# Side-chain substitutions in a minibinder against an Mga helix-turn-helix protein

The binder covered a largely helical surface of an Mga helix-turn-helix domain-containing protein from Lacticaseibacillus saniviri, where nonpolar and aromatic side chains lay among charged ones. All structures and binding effects described here were computed, not measured.

Target sequence: MLFEETFLEKADLQKFQMFRILKASGTGIMTVNDLSNEMNISYQQGYNICRELLADLETMSDLPIKTIRKQLMQLRNFDISVDEYRLHLLEDAIQFQFLDYLVQGNIPSVDRFCQERFISRSTLLRKTVPLRDLLAKYHLKLSLTKAEIQGDEKQVRLFLFAFY

Starting binder, 80 residues: NRVREFILERLGNLVSKSDNEPVKELYEIFKEGDIDKAVEYLRKHPEEIFGSPAKILALIIAYFHSSGRGEEAEKILESA

Co-folded model of the target and the binder:
């Protein structure tokens, strides 16, 4: 939740919120109008978000989009979990990629990370401002020079537990 | 499950560098897919697992959560 709001752009966050509604509860058909009302957005906004959500799910599944729509909105038995869709969205977020890179790297290199993604160090610095603000809530600092998270080990545990 | 696969891959990368034999054994149990065995192993070695570096411990807990046993794992580790 906290990481989604920090790392995801508005459009991706809205898709995630709509997916959670569709996976969260009950039985019964959910329409675009129902979803729009629950999300407190216009019908046109809800329609566009729903189209983009279904397109994402089509890339994650072997099923045709019409079948996905039926399973997700009518039958309420679509088999991709909330956590799987969350990961799908976060894997494209530069801040998630960077944090995951730092955690996983043997000898993490900021220059290599930037090179692989065709961005400058200054672009990375700018794009990771929300990550730094999030880390600061745990009294943690992000060191690009050392390619690491710095601070108390207990706080690192709490942060990474929330991240994964 | 893609989330479990994601976590397991990351855990494997870190565990290969670790000197902590209980952590390595828990990782092997995860690879077998027997979550009940993993919970029982955690009950036998809670202190050794809790002493893991933050990166490894976070991934262990995340794996238990992805398998529906996260709250149980957290309770075991809290008593360590």
């Amino acid at each position: 939740m906290l990481f989604e709001e920090t790392f995801l752009e508005k459009a991706d966050l809205q898709k995630f919120q709509m997916f959670r509604i569709l996976k969260a509860s009950g039985t019964g058909i959910m329409t675009v109008n129902d979803l729009s009302n629950e999300m407190n957005i216009s019908y046109q906004q809800g329609y566009n978000i729903c189209r983009e959500l279904l397109a994402d799910l089509e890339t994650m599944s072997d099923l045709p989009i019409k079948t996905i729509r039926k399973q997700l909105m009518q039958l309420r038995n679509f088999d991709i979990s909330v956590d799987e869709y969350r990961l799908h969205l976060l894997e494209d977020a530069i801040q998630f990629q960077f944090l995951d890179y730092l955690v996983q790297g043997n000898i993490p290199s900021v220059d290599r990370f930037c090179q692989e993604r065709f961005i400058s160090r200054s672009t990375l610095l700018r794009k990771t401002v929300p990550l730094r603000d999030l880390l600061a809530k745990y009294h943690l600092k992000l060191s690009l020079t050392k390619a690491e998270i710095q601070g108390d080990e207990k706080q690192v545990r709490l942060f990474l537990f929330a991240f994964y | 499950n893609r989330v479990r696969e994601f976590i397991l891959e990351r855990l494997g990368n870190l565990v290969s560098k670790s000197d902590n034999e209980p952590v390595k054994e828990l990782y092997e149990i995860f690879k077998e897919g027997d979550i009940d065995k993993a919970v029982e192993y955690l009950r036998k070695h809670p202190e050794e697992i809790f002493g893991s570096p933050a990166k490894i411990l976070a991934l262990i807990i995340a794996y238990f959560h992805s398998s529906g046993r996260g709250e149980e794992a957290e309770k075991i580790l809290e008593s360590a």

The binder's first helix ran past target residues Leu87, Phe96, Asp100 and Gln104. Its fifth helix lay against the target's Val103 and the stretch from Glu153 to Tyr164. Each candidate was made from the running best, initially this starting design, and compared with it.

## A54Y and L59F

Binder Ala54 made a backbone hydrogen bond to target Glu153 and rested against Val156 and Arg157, while binder Leu59 touched Tyr164. Making both aromatic was disfavored by the calculation. Phe59 added contact with Val103, but Tyr54 lost the hydrogen bond and Arg157. The rings may have been too bulky for this closely fitted helix.

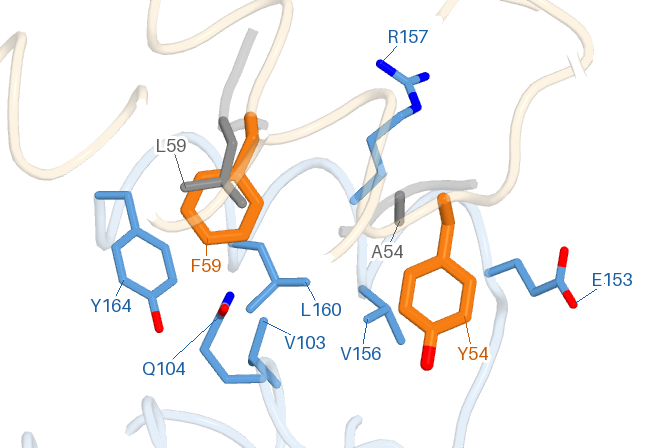
A54Y and L59F near target Val103, Glu153, Arg157 and Tyr164, with old side chains gray, new ones orange and target residues blue. Only one of the repeated predictions is pictured each time, with dashes for its possible hydrogen bonds; the text follows the consensus of the predictions, so the two can differ.

## L14Q and E74N

Binder Leu14 grazed target Val103 and Gln104, and binder Glu74 lay against Phe161. With both substituted, the modelled interaction was about as strong as before. Gln14 hydrogen-bonded to Gln104 while Asn74 had no lasting contact, so gain and loss may have cancelled.

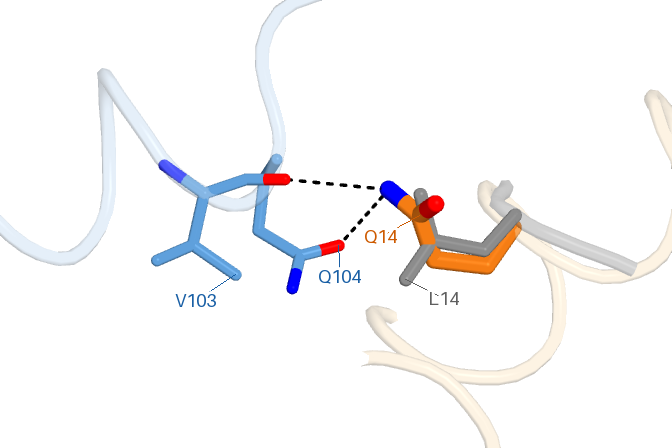
L14Q beside target Val103 and Gln104.

## S52W and E74V

Ser52, in a binder loop, made no consistent contact, whereas Glu74 touched target Phe161. This candidate was predicted to bind about equally well. Neither new side chain engaged the target, suggesting that Glu74's contact was dispensable.

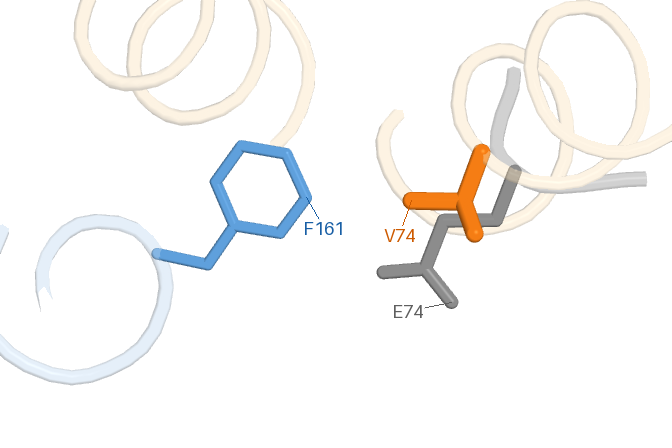
E74V with target Phe161.

## F6L and A54Y

Binder Phe6 nestled among target Leu87, Phe96 and Tyr164, and Ala54 sat against Glu153, Val156 and Arg157. The modelled interaction got weaker. Leu6 no longer reached Phe96, and Tyr54, though touching Leu160, again gave up Arg157 and the hydrogen bond to Glu153. Either substitution could have been responsible.

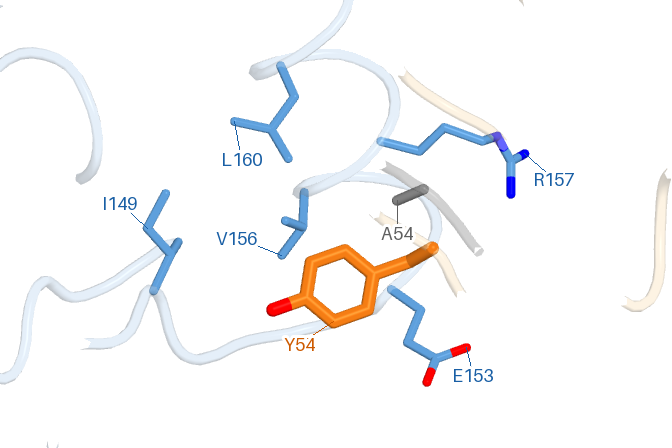
A54Y among target Glu153, Val156, Arg157 and Leu160.

## K17R and L77V

Binder Lys17 hydrogen-bonded to target Asn106, while Leu77 in the sixth helix had no regular partner. The pair was favored by the calculation and became the running best. Arg17 stayed against Asn106 and bonded to the backbone of Gln104, and binder Leu57 and Ala58 gained contact with Phe161. Arginine's broad guanidinium group plausibly suited the target's exposed loop backbone. Val77 remained unengaged, but the candidate did not separate the two effects.

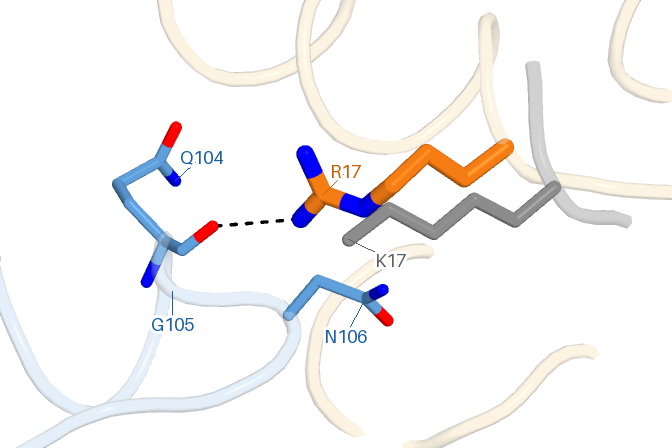
K17R beside target Gln104, Gly105 and Asn106.

## S18T

Binder Ser18 occupied a loop with no stable target contact. Threonine left predicted binding essentially unchanged. It also stayed clear of the target, so its extra methyl group presumably had nothing to meet.

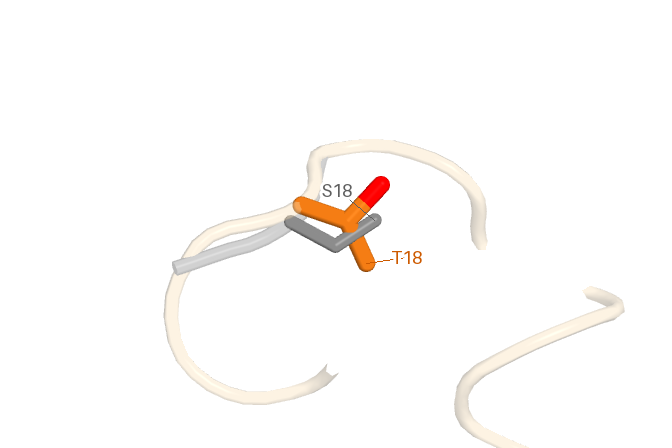
S18T, with no target residue near enough to be drawn.

## H65R

Binder His65, in the fifth helix, no longer touched the target consistently in the running best. The calculation was indifferent to arginine here. Arg65 hydrogen-bonded to the backbone of target Phe161, perhaps gaining too little to pay for ordering a flexible side chain and displacing water.

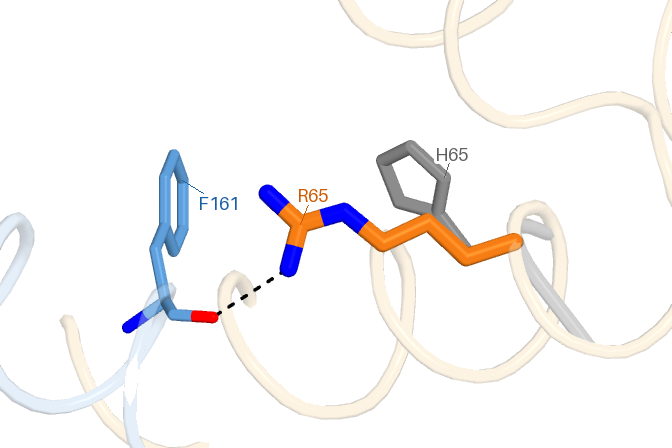
H65R next to target Phe161.

## S79A

Ser79, near the binder's C-terminus, had no persistent target contact. Alanine was predicted to bind much the same. It made no contact either, and the hydroxyl appeared unnecessary.

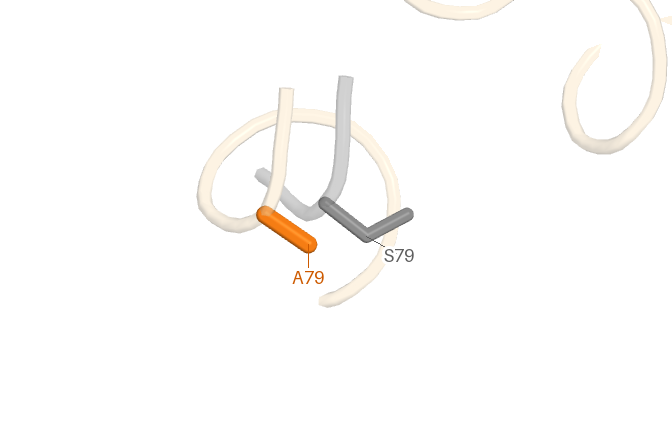
S79A, with no target residue within drawing distance.

## A54N

Binder Ala54 still met target Glu153, Val156 and Arg157. Asparagine left the modelled interaction about level. It hydrogen-bonded to the backbone of Glu153 and kept Arg157, though it lost Val156. The site therefore seemed to accept a modest polar side chain, whereas both candidates with tyrosine had fared worse.

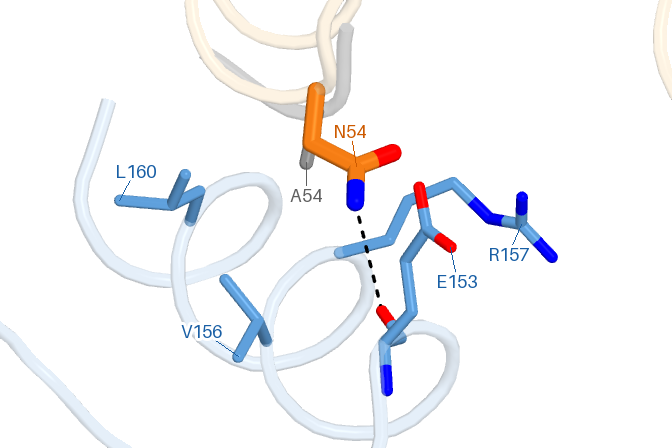
A54N among target Glu153, Val156, Arg157 and Leu160.

## I61A

Binder Ile61 pressed against the ring of target Phe161. With alanine, the candidate was predicted to bind far better and became the running best. Ala61 still touched Phe161, and binder His65 regained that ring as Leu57 left it. Binder Leu14 settled against Val103, and Lys55 bonded to the backbone of Leu102. Isoleucine's branched side chain had probably crowded Phe161, and trimming it may have let the binder seat more closely.

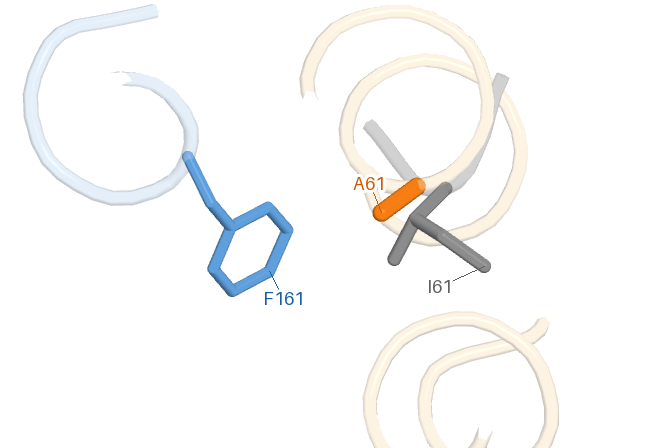
I61A facing target Phe161.

## A80P

The binder's last residue, Ala80, only brushed target Arg157. Proline was neither favored nor disfavored. It brushed Arg157 just as lightly, and its rigid ring was probably easy to accommodate at the chain's end.

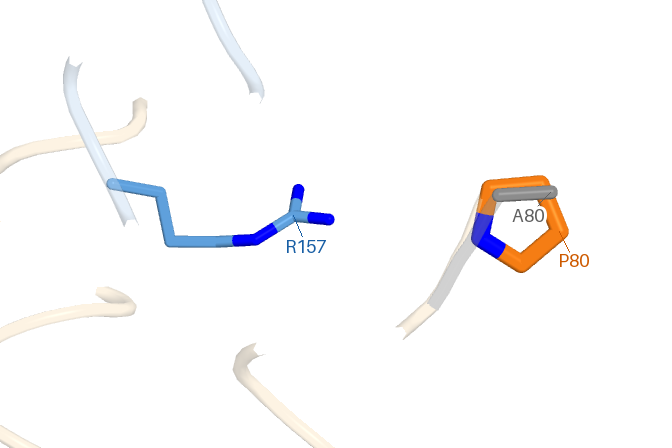
A80P near target Arg157.

## V77L and S79A

In the running best, the binder's tail now engaged the target. Val77 touched target Leu158 and Phe161, both Val77 and Ser79 made backbone hydrogen bonds to Arg157, and the serine's side chain bonded to it as well. Predicted binding hardly moved with the substitutions. Leu77 kept valine's contacts and also leaned on Arg157, while Ala79 retained the backbone bond. Either aliphatic residue seemed adequate at position 77.

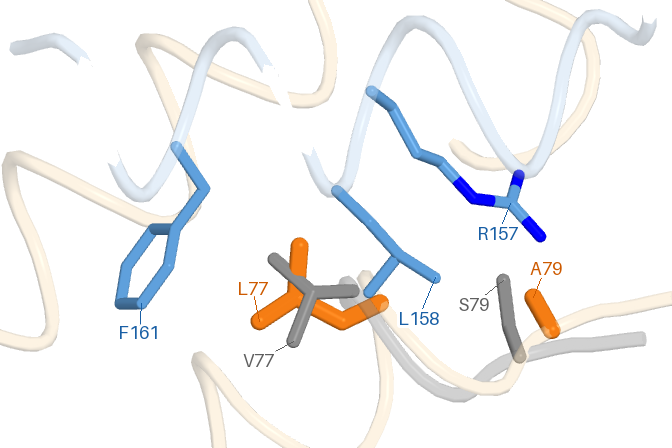
V77L and S79A with target Arg157, Leu158 and Phe161.

## S79A alone

Binder Ser79 held target Arg157 through both backbone and hydroxyl. With alanine as the only substitution, the modelled interaction stayed about the same. The backbone bond survived, implying that the hydroxyl added little even when it had a partner.

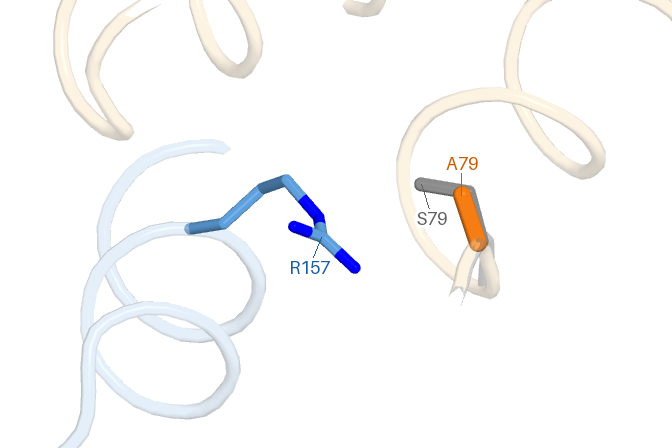
S79A beside target Arg157.

## E74M

Binder Glu74 by now lacked any reliable target contact. Methionine made no appreciable difference to the prediction. It only skimmed target Phe161, probably burying too little nonpolar surface to matter.

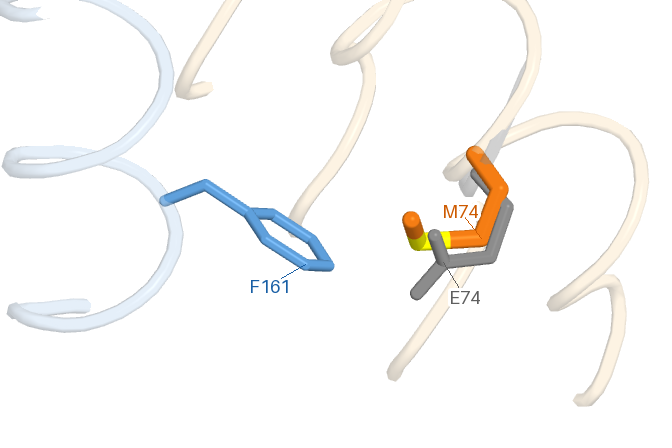
E74M near target Phe161.

## I76F and A80L

Binder Ile76 made a backbone hydrogen bond to target Arg157, which Ala80 lightly touched. The candidate was predicted to bind worse. Leu80 lay against Arg157 and bonded to it through its backbone, but Phe76 lost contact, and Ser79's side-chain bond disappeared. The larger residues may have shifted the tail unfavorably.

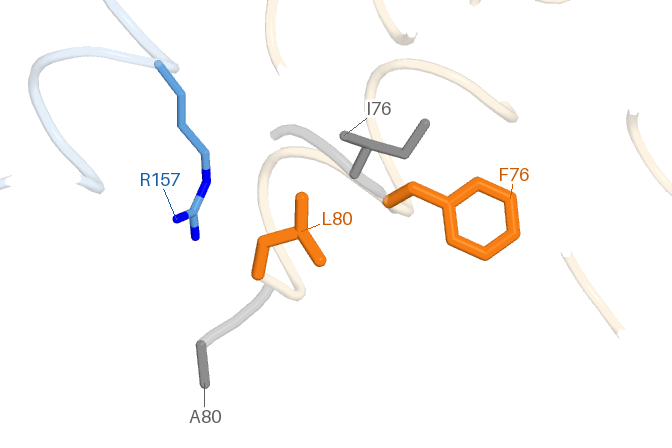
I76F and A80L around target Arg157.

## R10N and L14R

Binder Arg10 formed a salt bridge with target Asp100 and lay along Gln104, while Leu14 rested on Val103. The substitutions were strongly disfavored by the calculation. No reliable bound arrangement emerged, so new contacts could not be assigned. Asparagine could not supply the salt bridge, and arginine would have put a charge beside nonpolar Val103. Either might explain the result.

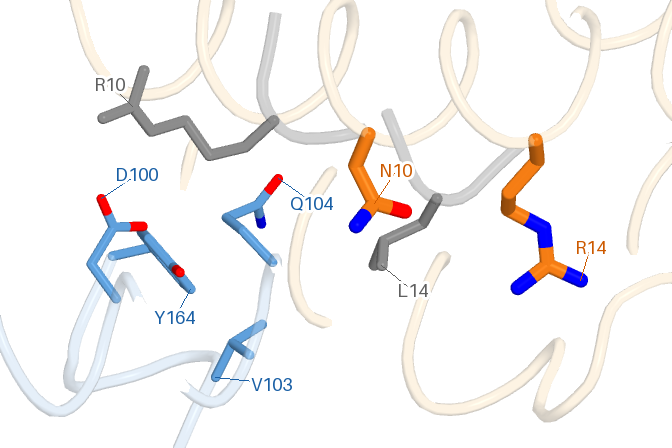
R10N and L14R, overlaid on the earlier design's pose, with target Asp100, Val103, Gln104 and Tyr164.

## A58M and I76W

Binder Ala58 sat against target Leu160, and Ile76 bonded through its backbone to Arg157. The modelled interaction became far weaker. Met58 still touched Leu160, but Trp76 was disengaged, binder His65 and Ala73 lost Phe161, and Val77 lost its bond to Arg157. Added bulk probably disturbed the fit of the fifth and sixth helices, although neither substitution was tested alone.

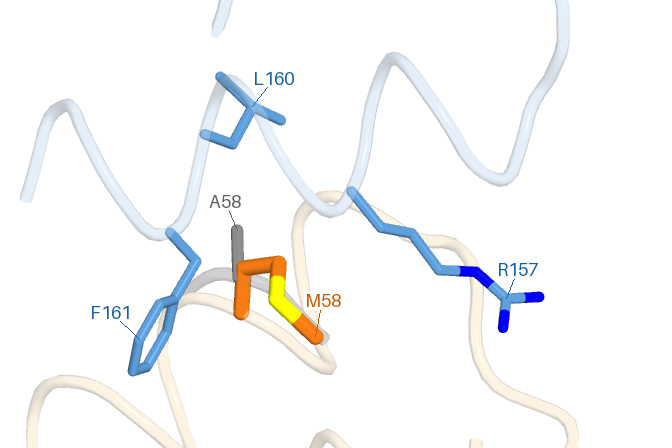
A58M among target Arg157, Leu160 and Phe161.

## The overall best design

The best design carried K17R, I61A and L77V. It was predicted to bind far better than the starting design, with a confidently modelled interface.

Final sequence: NRVREFILERLGNLVSRSDNEPVKELYEIFKEGDIDKAVEYLRKHPEEIFGSPAKILALIAAYFHSSGRGEEAEKIVESA

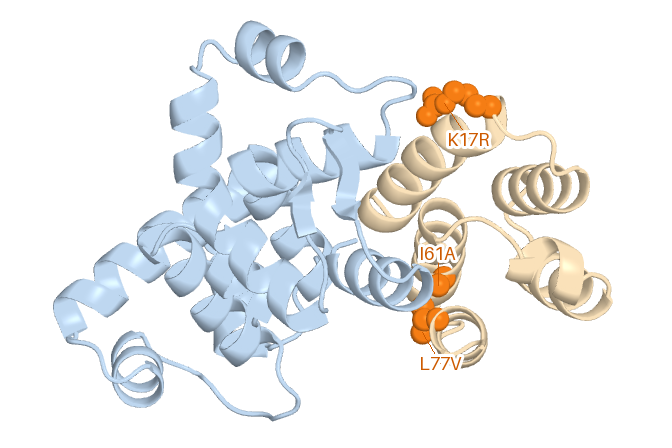
The final complex, with the target pale blue, the binder pale orange and side chains that differ from the start shown as orange spheres.

## What this target wants from a binder

The predictions favored small side chains where the binder's fifth helix met the target. The clearest evidence was alanine in place of isoleucine at position 61, opposite target Phe161. Binder Ala54, against Glu153, Val156 and Arg157, and Ala58, against Leu160, fitted the same pattern, although asparagine was tolerated at 54.

On the first helix, the favored design kept aromatic Phe6 against target Leu87, Phe96 and Tyr164, positively charged Arg10 opposite Asp100, and nonpolar Leu14 on Val103. Binder Arg17 donated hydrogen bonds to target Gln104 and Asn106. Support for these choices came only from paired substitutions, and glutamine at 14 was tolerated in an early candidate.

The binder's tail held target Arg157 mainly through backbone hydrogen bonds, with valine or leucine at 77 covering Leu158 and Phe161. The substitutions tried at binder positions 18, 52, 65, 74 and 79 mattered little, and an extra hydrogen bond did not by itself improve predicted binding. The calculation disfavored candidates with bulky residues at 54, 58 or 59, aromatic rings at 76, a smaller side chain at 6, or R10N combined with L14R, though in each case the cost belonged to a pair.